# Shaping a minibinder for a Rhizoctonia solani endonuclease

A tryptophan sits on one helix of the DDE superfamily endonuclease from Rhizoctonia solani. It belongs to a binding site that also takes in a strand, neighboring tyrosines and a cluster of acidic side chains. Our 67-residue minibinder meets this surface mainly with its own strands. Every complex here is a model, and every binding outcome is a prediction rather than a measurement.

Target sequence: MTKEHIKAHYEFAMAHQHWTIDDWKRVQWSDETKINRFGSDGHRYAYKRVGQAPQPHQIIKTHKHGGGHIMIWACMGWEGPGLICKIDGSLTKELYVEILEDEFKQTLEYYGLDMEKVMFMQDSESSHKAHILQDWFQENGLEVFEWPANSPDLNPIENLWDQIKRELYSYETPASGMLELWERVQEIWDKVSAQKCQDLIESMPRRIQAWIKAKGGPTKY

Starting binder: ERLVTIRAVVRFPEDDEAARSGRGRPFRQVYLIVPADAADAITRVLLGRYPDNPDQTVRIRVREVRR

Here is the predicted structure of the unmutated complex.
């Protein structure tokens, strides 16, 4: 962890040390992530057979160009996981407005949530801070929950990304292309339970106290 | 070739019960990437598969893929 990450964790934790679970239930967590076709470290044994020695055909060949990836956006909250979409090309400020106007708003509608009563969490990426986004948030009465820069590990949706990446290892072969990778991610995301989201959000007061005790340093989270 | 995304969100009454019990979302998502000139035909297929009626709603969005 860098000094900036440690400071950001501590300042965030101190600012939210008195938040109750009811406060955290109001937050809609959002994030973008990259999902690689060949997994996180480039090593793949037959992950479905514990105790087997690796066979030559089960070792993943190294690809100099990474073998491809997809970018996704999703949100989640106390009620459960929201809609998920694939980001094609760059996440421009215009595309981000479209995602918020569509995927985010429909998520709230289907869960019966009022835009004016939730808090929206996003990272501090520069495309998220553009004037068009600030206007959109204001016009829709959406309270934006400020998030410290370079602190993705504070966001409980990161635990859902880790679950997706781990479950992608359970497939016997890599996806045949980016479209099959996207189909697999959707299949996994569709099985994420509301209980999992609730467990993650219920951990926020404990995460906050752990970060305060560590003065922003490493925790078990 | 010009591509579009088609996203259909469908809500079934049984999804409401699954959501209340914590087993899933109160809606389902189908998300496809298809050629732009096929979008109308594929939209009609999705509407036929998930017909809109009092016990089910479907919403479809089509968006161009940008580079």
């Amino acid at each position: 962890m860098t000094k900036e990450h440690i400071k950001a964790h501590y300042e965030f934790a101190m600012a939210h040390q008195h938040w109750t679970i009811d406060d955290w239930k109001r937050v809609q967590w959002s994030d973008e992530t990259k999902i690689n076709r060949f997994g996180s470290d480039g090593h793949r044994y037959a992950y479905k057979r514990v105790g087997q020695a690796p066979q030559p055909h089960q070792i993943i060949k190294t690809h100099k160009h990474g073998g491809g990836h997809i970018m996704i956006w999703a949100c989640m909250g106390w009620e459960g996981p929201g809609l998920i979409c694939k980001i094609d090309g760059s996440l421009t400020k215009e595309l981000y407005v479209e995602i918020l106007e569509d995927e985010f708003k429909q998520t709230l509608e289907y869960y019966g949530l009022d835009m004016e009563k939730v808090m929206f969490m996003q990272d501090s990426e520069s495309s998220h801070k553009a004037h068009i986004l600030q206007d959109w948030f204001q016009e829709n009465g959406l309270e934006v929950f400020e998030w410290p820069a370079n602190s993705p590990d504070l966001n409980p949706i990161e635990n859902l990304w880790d679950q997706i990446k781990r479950e992608l290892y359970s497939y016997e072969t890599p996806a045949s292309g980016m479209l099959e990778l996207w189909e697999r991610v959707q299949e996994i995301w569709d099985k994420v339970s509301a209980q999992k989201c609730q467990d993650l959000i219920e951990s926020m007061p404990r995460r906050i106290q752990a970060w305060i005790k560590a003065k922003g340093g490493p925790t078990k989270y | 070739e010009r591509l579009v995304t088609i996203r259909a969100v469908v809500r079934f009454p049984e999804d409401d019960e699954a959501a209340r019990s914590g087993r899933g979302r109160p809606f389902r998502q189908v998300y496809l990437i298809v050629p732009a000139d096929a979008a109308d035909a594929i939209t009609r297929v999705l509407l036929g598969r998930y017909p809109d009626n009092p016990d089910q709603t479907v919403r479809i969005r089509v968006r161009e893929v940008r580079r």

Each candidate is built from, and compared with, the current lead, meaning the best design so far. Substitutions are always in the binder.

## F27->Y, I33->S and R59->W

On the binder's second strand, F27 rests against target G82, L83, Y110 and Y111, and I33 against K86 and L179. R59, on the third strand, forms a salt bridge with target E109.

Predicted affinity decreases with these substitutions, so the starting design stays. The candidate has no reliable placement on the target. Lost hydrophobic bulk or a lost charge pair could be responsible, but the effects can't be separated.

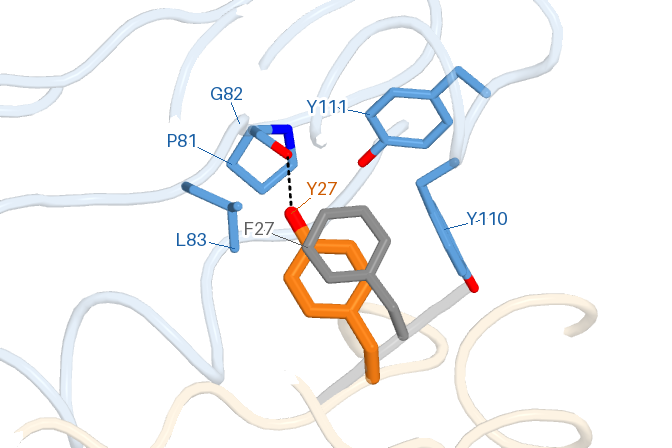
F27->Y beside target L83, Y110 and Y111, with the old side chain gray, the new one orange and the target's residues blue. The close-ups each come from a single predicted structure, whose polar contacts are dashed; the description keeps to bonds found in a majority of the models.

## R25->K

Binder loop residue R25 touches target P81, hydrogen-bonds to the G82 backbone and pairs with D190.

The short version: likely no change in binding, and the lead stands. Lysine trades the P81 and G82 contacts for Y111 while keeping the D190 salt bridge, so either positive side chain seems adequate.

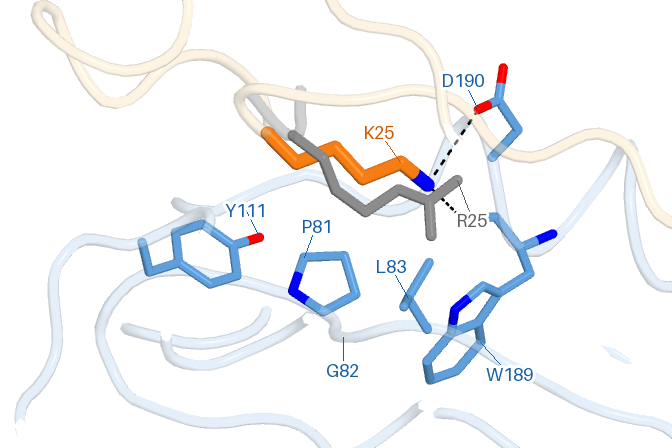
R25->K near target P81, G82, Y111 and D190.

## Y31->D

Y31, on the binder's second strand, lies against target C85, K86 and W182 and hydrogen-bonds to the K86 backbone.

Modeling suggests better binding, and this candidate becomes the current lead. D31 still touches W182, and its backbone hydrogen-bonds to target Q186. A small acid may suit the neighborhood of the positive K86, although no salt bridge appears.

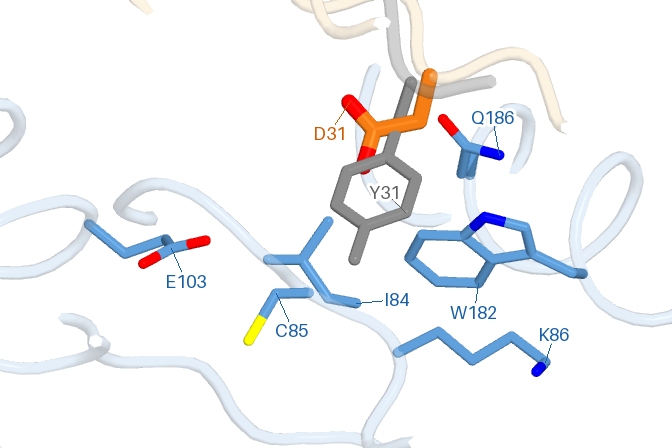
Y31->D among target C85, K86, W182 and Q186.

## F27->M

The ring of binder F27 contacts target G82, L83, Y110 and Y111.

Carrying methionine, the binder is predicted to interact far more weakly than the current lead, and the substitution is dropped. The model can't settle on a bound arrangement. Methionine is hydrophobic but flexible, so this patch probably needs a flat, rigid ring.

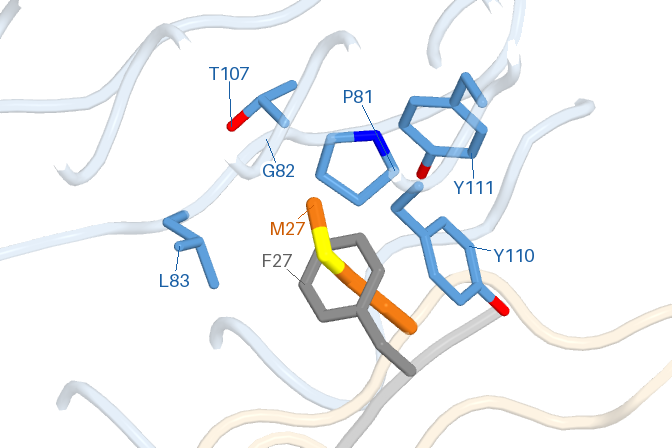
F27->M beside target G82, L83, Y110 and Y111.

## R7->K, D31->R and R61->K

R7, on the binder's first strand, and R61, on its third, both form salt bridges with target D102 and E103. D31 sits against target W182 and bonds to Q186.

Under these substitutions, the interface is expected to become much weaker, so the lead is unchanged. No dependable complex emerges. Reversing the charge at 31 is the most drastic move, but lysine also offers fewer hydrogen bonds than arginine, and any of the changes could matter.

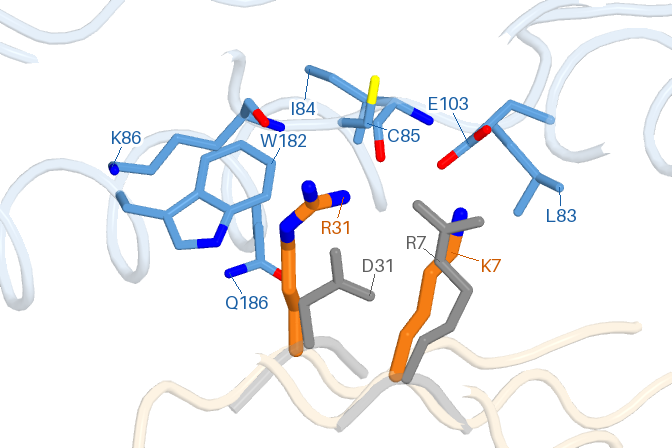
R7->K and D31->R, overlaid on the earlier design's pose, near target K86, E103, W182 and Q186.

## D31->V

Binder D31 touches target W182 and reaches Q186 through its backbone.

Predicted binding after D31->V is far weaker, and aspartate stays. Valine keeps both interactions and even adds packing against Q186, so the contacts don't explain the drop. With tyrosine also behind aspartate, the position may favor negative charge over hydrophobic surface.

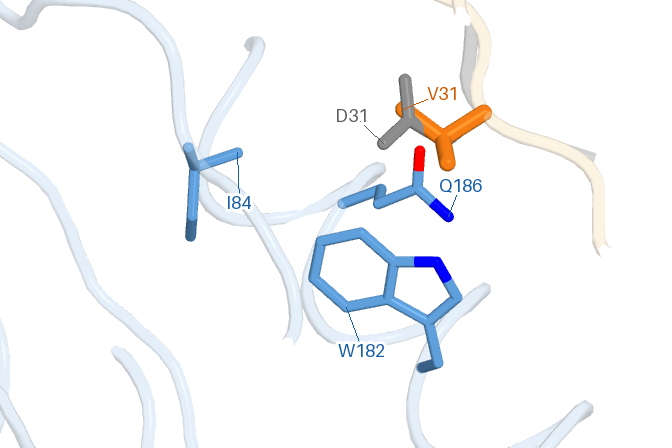
D31->V beside target I84, W182 and Q186.

## V9->I, R25->K and P26->R

V9, on the binder's first strand, touches target L83 and Y110. In the binder's loop, R25 meets target P81, G82 and D190, while P26 leans on Y111.

Computed affinity increases, and the candidate takes over as lead. I9 touches only Y110, K25 holds D190 by a salt bridge and a hydrogen bond to its backbone, and R26 stays on Y111. Elsewhere, binder R7, R28 and R66 gain packing against target L83, D190 and L95, respectively, while R61 loses its bridge to E103.

R25->K alone was neutral, which hints at the other substitutions or the combination, perhaps through a small shift in how the binder sits.

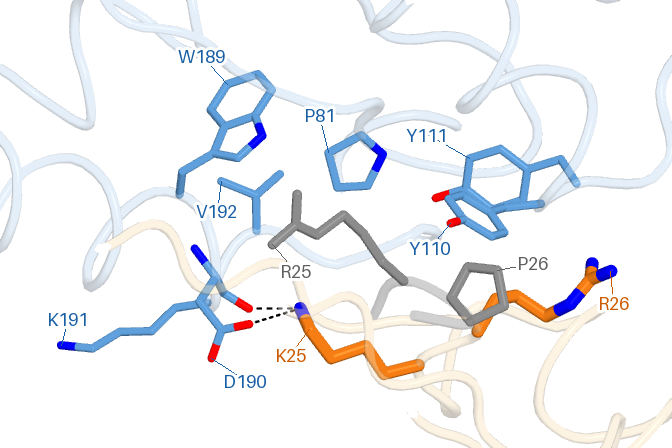
R25->K and P26->R near target P81, Y111 and D190.

## R26->P, R59->E and R66->Y

Binder R26 touches target Y111, and R59 pairs with E109. R66, in the binder's tail, contacts target L95 and forms a salt bridge with E103.

In short, binding is likely better, and all three substitutions carry forward. The restored proline keeps the Y111 contact, and E59 hydrogen-bonds to target Y110. Y66 nestles against target C85, L95, I99 and E103, hydrogen-bonds to E103 and makes a backbone-to-backbone bond with D88.

Tyrosine plausibly suits this spot because it can cover hydrophobic surface while still bonding to an acid. Its own share of the gain isn't isolated, though.

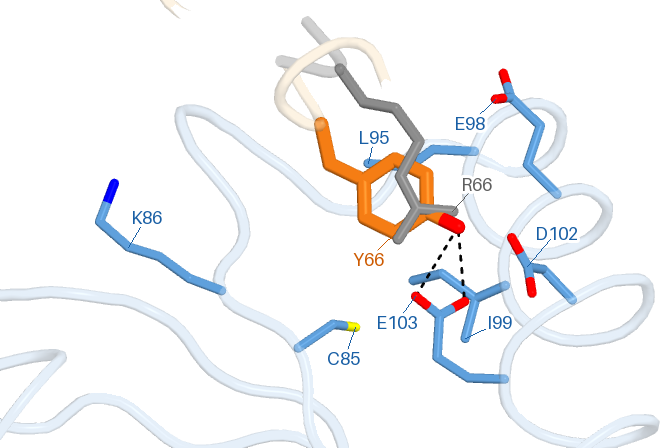
R66->Y among target C85, L95, I99 and E103.

## R28->K

R28, on the binder's second strand, forms a salt bridge with target D190.

The model suggests unchanged binding, so the lead keeps arginine. K28 makes the same bridge, and binder R23 also pairs with D190. Charge seems to matter more here than the exact side chain.

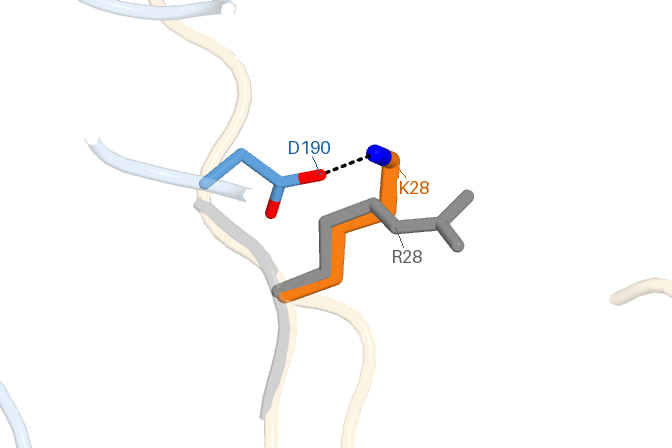
R28->K beside target D190.

## R67->Q

The binder's last residue, R67, pairs with target D88.

With glutamine there, the predicted interaction roughly matches that of the current lead, which stays. Q67 only grazes target D88, G89 and L95, while binder R23 picks up a bridge to D190. The terminal salt bridge may be worth little, or the new one may offset its loss.

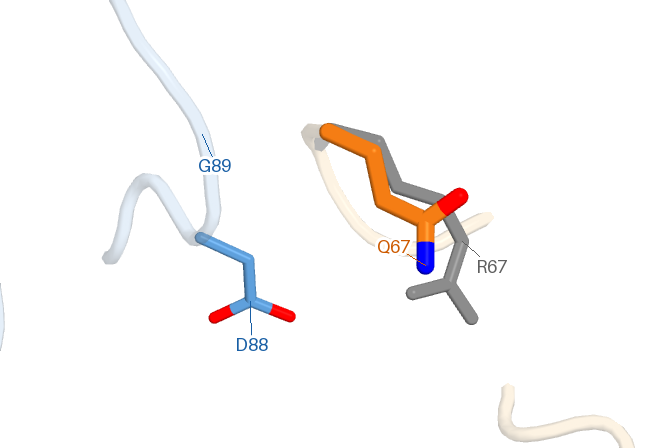
R67->Q near target D88 and G89.

## I9->V, R28->L and I33->T

Binder I9 touches target Y110, R28 pairs with D190, and I33 lies against K86, L179 and W182.

The modeled interface becomes much weaker, and the candidate is set aside. V9 still reaches Y110, but L28 hardly meets D190 and T33 retains only L179. Binder R7, R23 and R61 gain salt bridges, while R7, K25 and Y66 each lose some packing.

The missing charge at 28 and the smaller, more polar residue at 33 are both plausible causes. Extra salt bridges elsewhere don't appear to compensate.

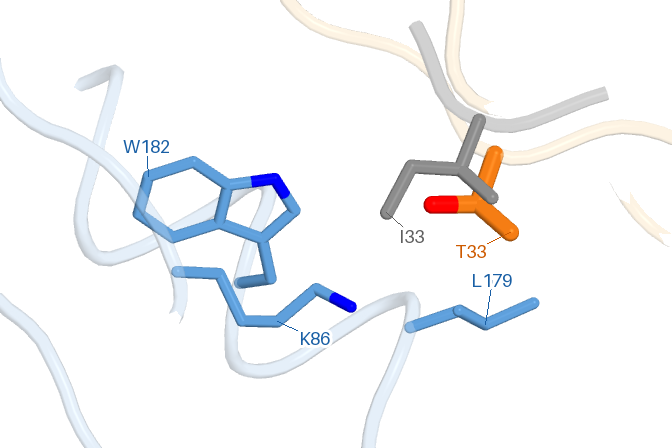
I33->T near target K86, L179 and W182.

## F27->Y

Binder F27 sits against target G82, L83, Y110 and Y111, and this time tyrosine is the only substitution.

Predicted binding is about the same, so phenylalanine remains. Y27 keeps the packing with L83, Y110 and Y111 and adds hydrogen bonds to the target backbone at P81, G82 and L83. Those bonds may merely repay the cost of taking a hydroxyl out of water.

This supports the need for a ring. It also suggests that the first candidate suffered from I33->S or R59->W, although the lead has changed since then.

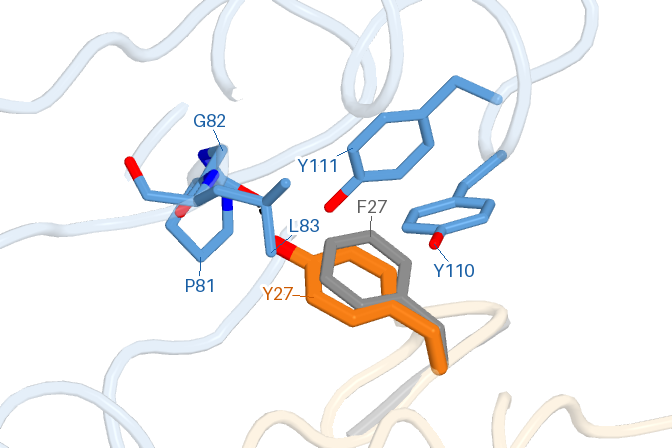
F27->Y beside target P81, G82, L83, Y110 and Y111.

## K25->R, P26->I and I33->F

Binder K25 engages target P81 and D190, P26 touches Y111, and I33 contacts K86, L179 and W182.

Predicted affinity falls steeply, leaving the lead in place. The binder finds no convincing position on the target. Arginine served at 25 earlier, so likelier causes are a loop loosened by losing proline or a ring too bulky for position 33.

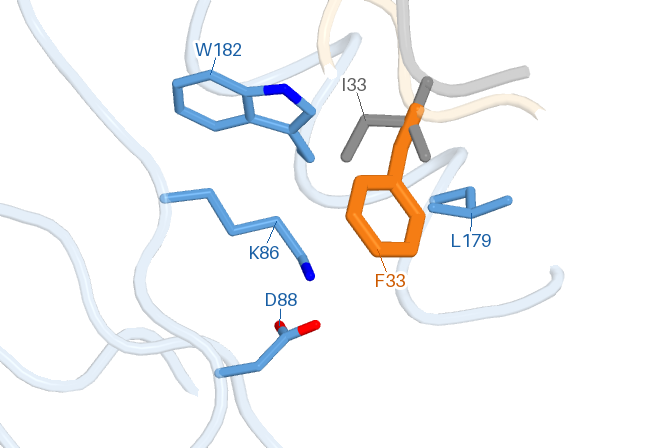
I33->F, overlaid on the earlier design's pose, near target K86, L179 and W182.

## R7->V, I9->Y and Y66->K

Binder R7 pairs with target E103, and I9 touches Y110. Y66 covers target C85, L95 and I99 while bonding to D88 and E103.

The upshot is likely much worse binding, and none of these carries forward. Without a trustworthy complex, the reasons are guesses: valine can't make the salt bridge, tyrosine may crowd position 9, and lysine lacks a ring's broad surface.

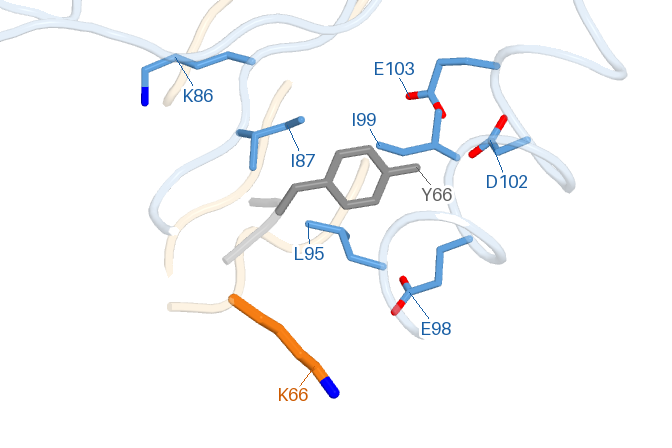
Y66->K, overlaid on the earlier design's pose, near target L95, I99 and E103.

## I9->P, K25->S and E59->W

Binder I9 and E59 both meet target Y110, by packing and hydrogen bonding respectively. K25 contacts target P81 and D190.

The calculation points to far poorer binding, so the lead holds. The bound arrangement is too uncertain to read. Proline tends to disrupt strands, serine removes a positive charge and tryptophan adds considerable bulk, so the blame can't be assigned.

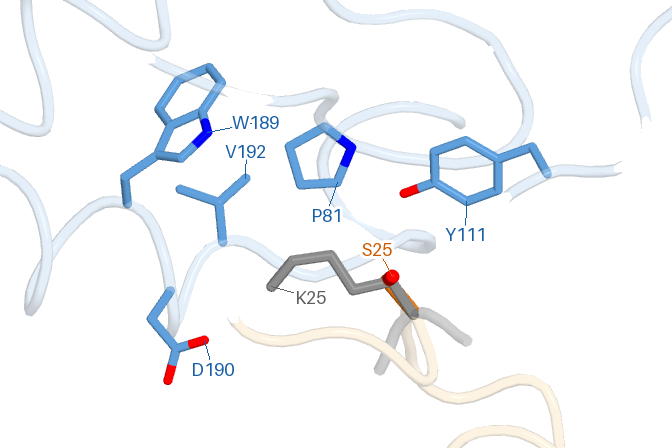
K25->S, overlaid on the earlier design's pose, near target P81, Y111 and D190.

## G22->N

G22, on the binder's helix, only brushes target S193 in the current lead.

Carrying asparagine, the binder is predicted to interact more strongly, and this candidate becomes the lead. N22 has no lasting contact with the target. Instead, binder R23 gains a hydrogen bond to the target's K191 backbone and packs against S193. K25 gains a bond to the V192 backbone and gives up its D190 salt bridge.

The benefit looks indirect: replacing a flexible glycine may reposition the adjoining loop.

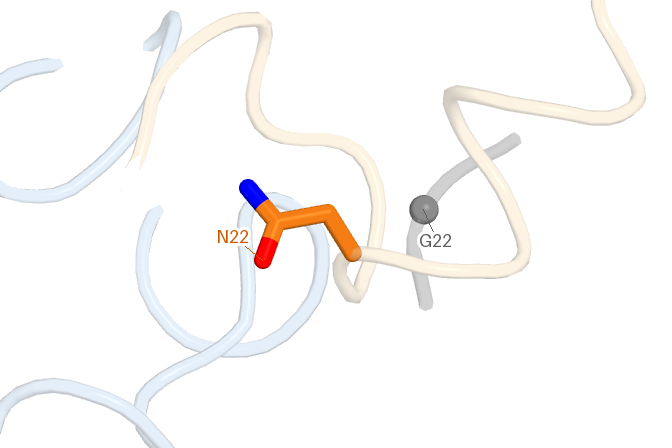
G22->N, with the old binder overlaid on the new pose and no target residue close enough to draw.

## What this target wants from a binder

The G22->N candidate is the best design overall, with a confidently modeled interface and far better predicted binding than the start. It carries V9->I, G22->N, R25->K, Y31->D, R59->E and R66->Y.

Final binder: ERLVTIRAIVRFPEDDEAARSNRGKPFRQVDLIVPADAADAITRVLLGRYPDNPDQTVEIRVREVYR

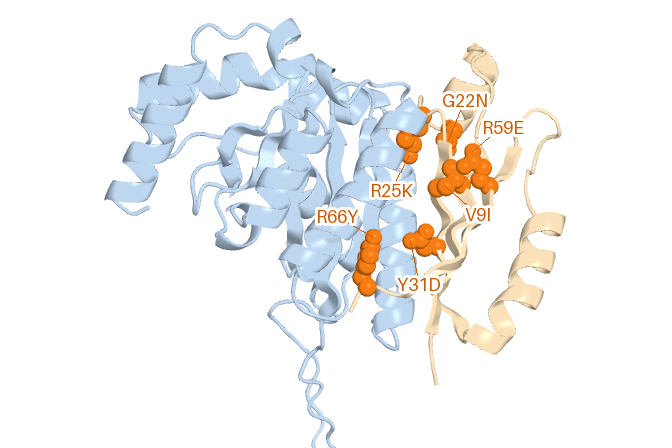
The final complex, with the target pale blue, the binder pale orange and the side chains that differ from the start as orange spheres.

The predictions favor an aromatic ring at binder position 27, either phenylalanine or tyrosine, against target L83, Y110 and Y111. Beside target W182, they favor aspartate at 31. The best design also keeps isoleucine at 33, and its unchanged Q29 hydrogen-bonds to the target's I84 backbone.

Near target D190, arginine and lysine look interchangeable at binder positions 25 and 28, and asparagine at 22 seems to help the nearby loop engage the target backbone. Binder arginines 7, 61 and 63 serve the acidic patch at target D102 and E103. Tyrosine at 66 covers target C85, L95 and I99, while isoleucine at 9 and glutamate at 59 meet Y110, though these three arrived only in combinations.

The clearest things to avoid are methionine at 27 and valine at 31. With less certainty, the predictions also disfavor replacing I33, putting tryptophan at 59, or removing the positive charge at 7, 25 or 28, all of which were tried only alongside other substitutions.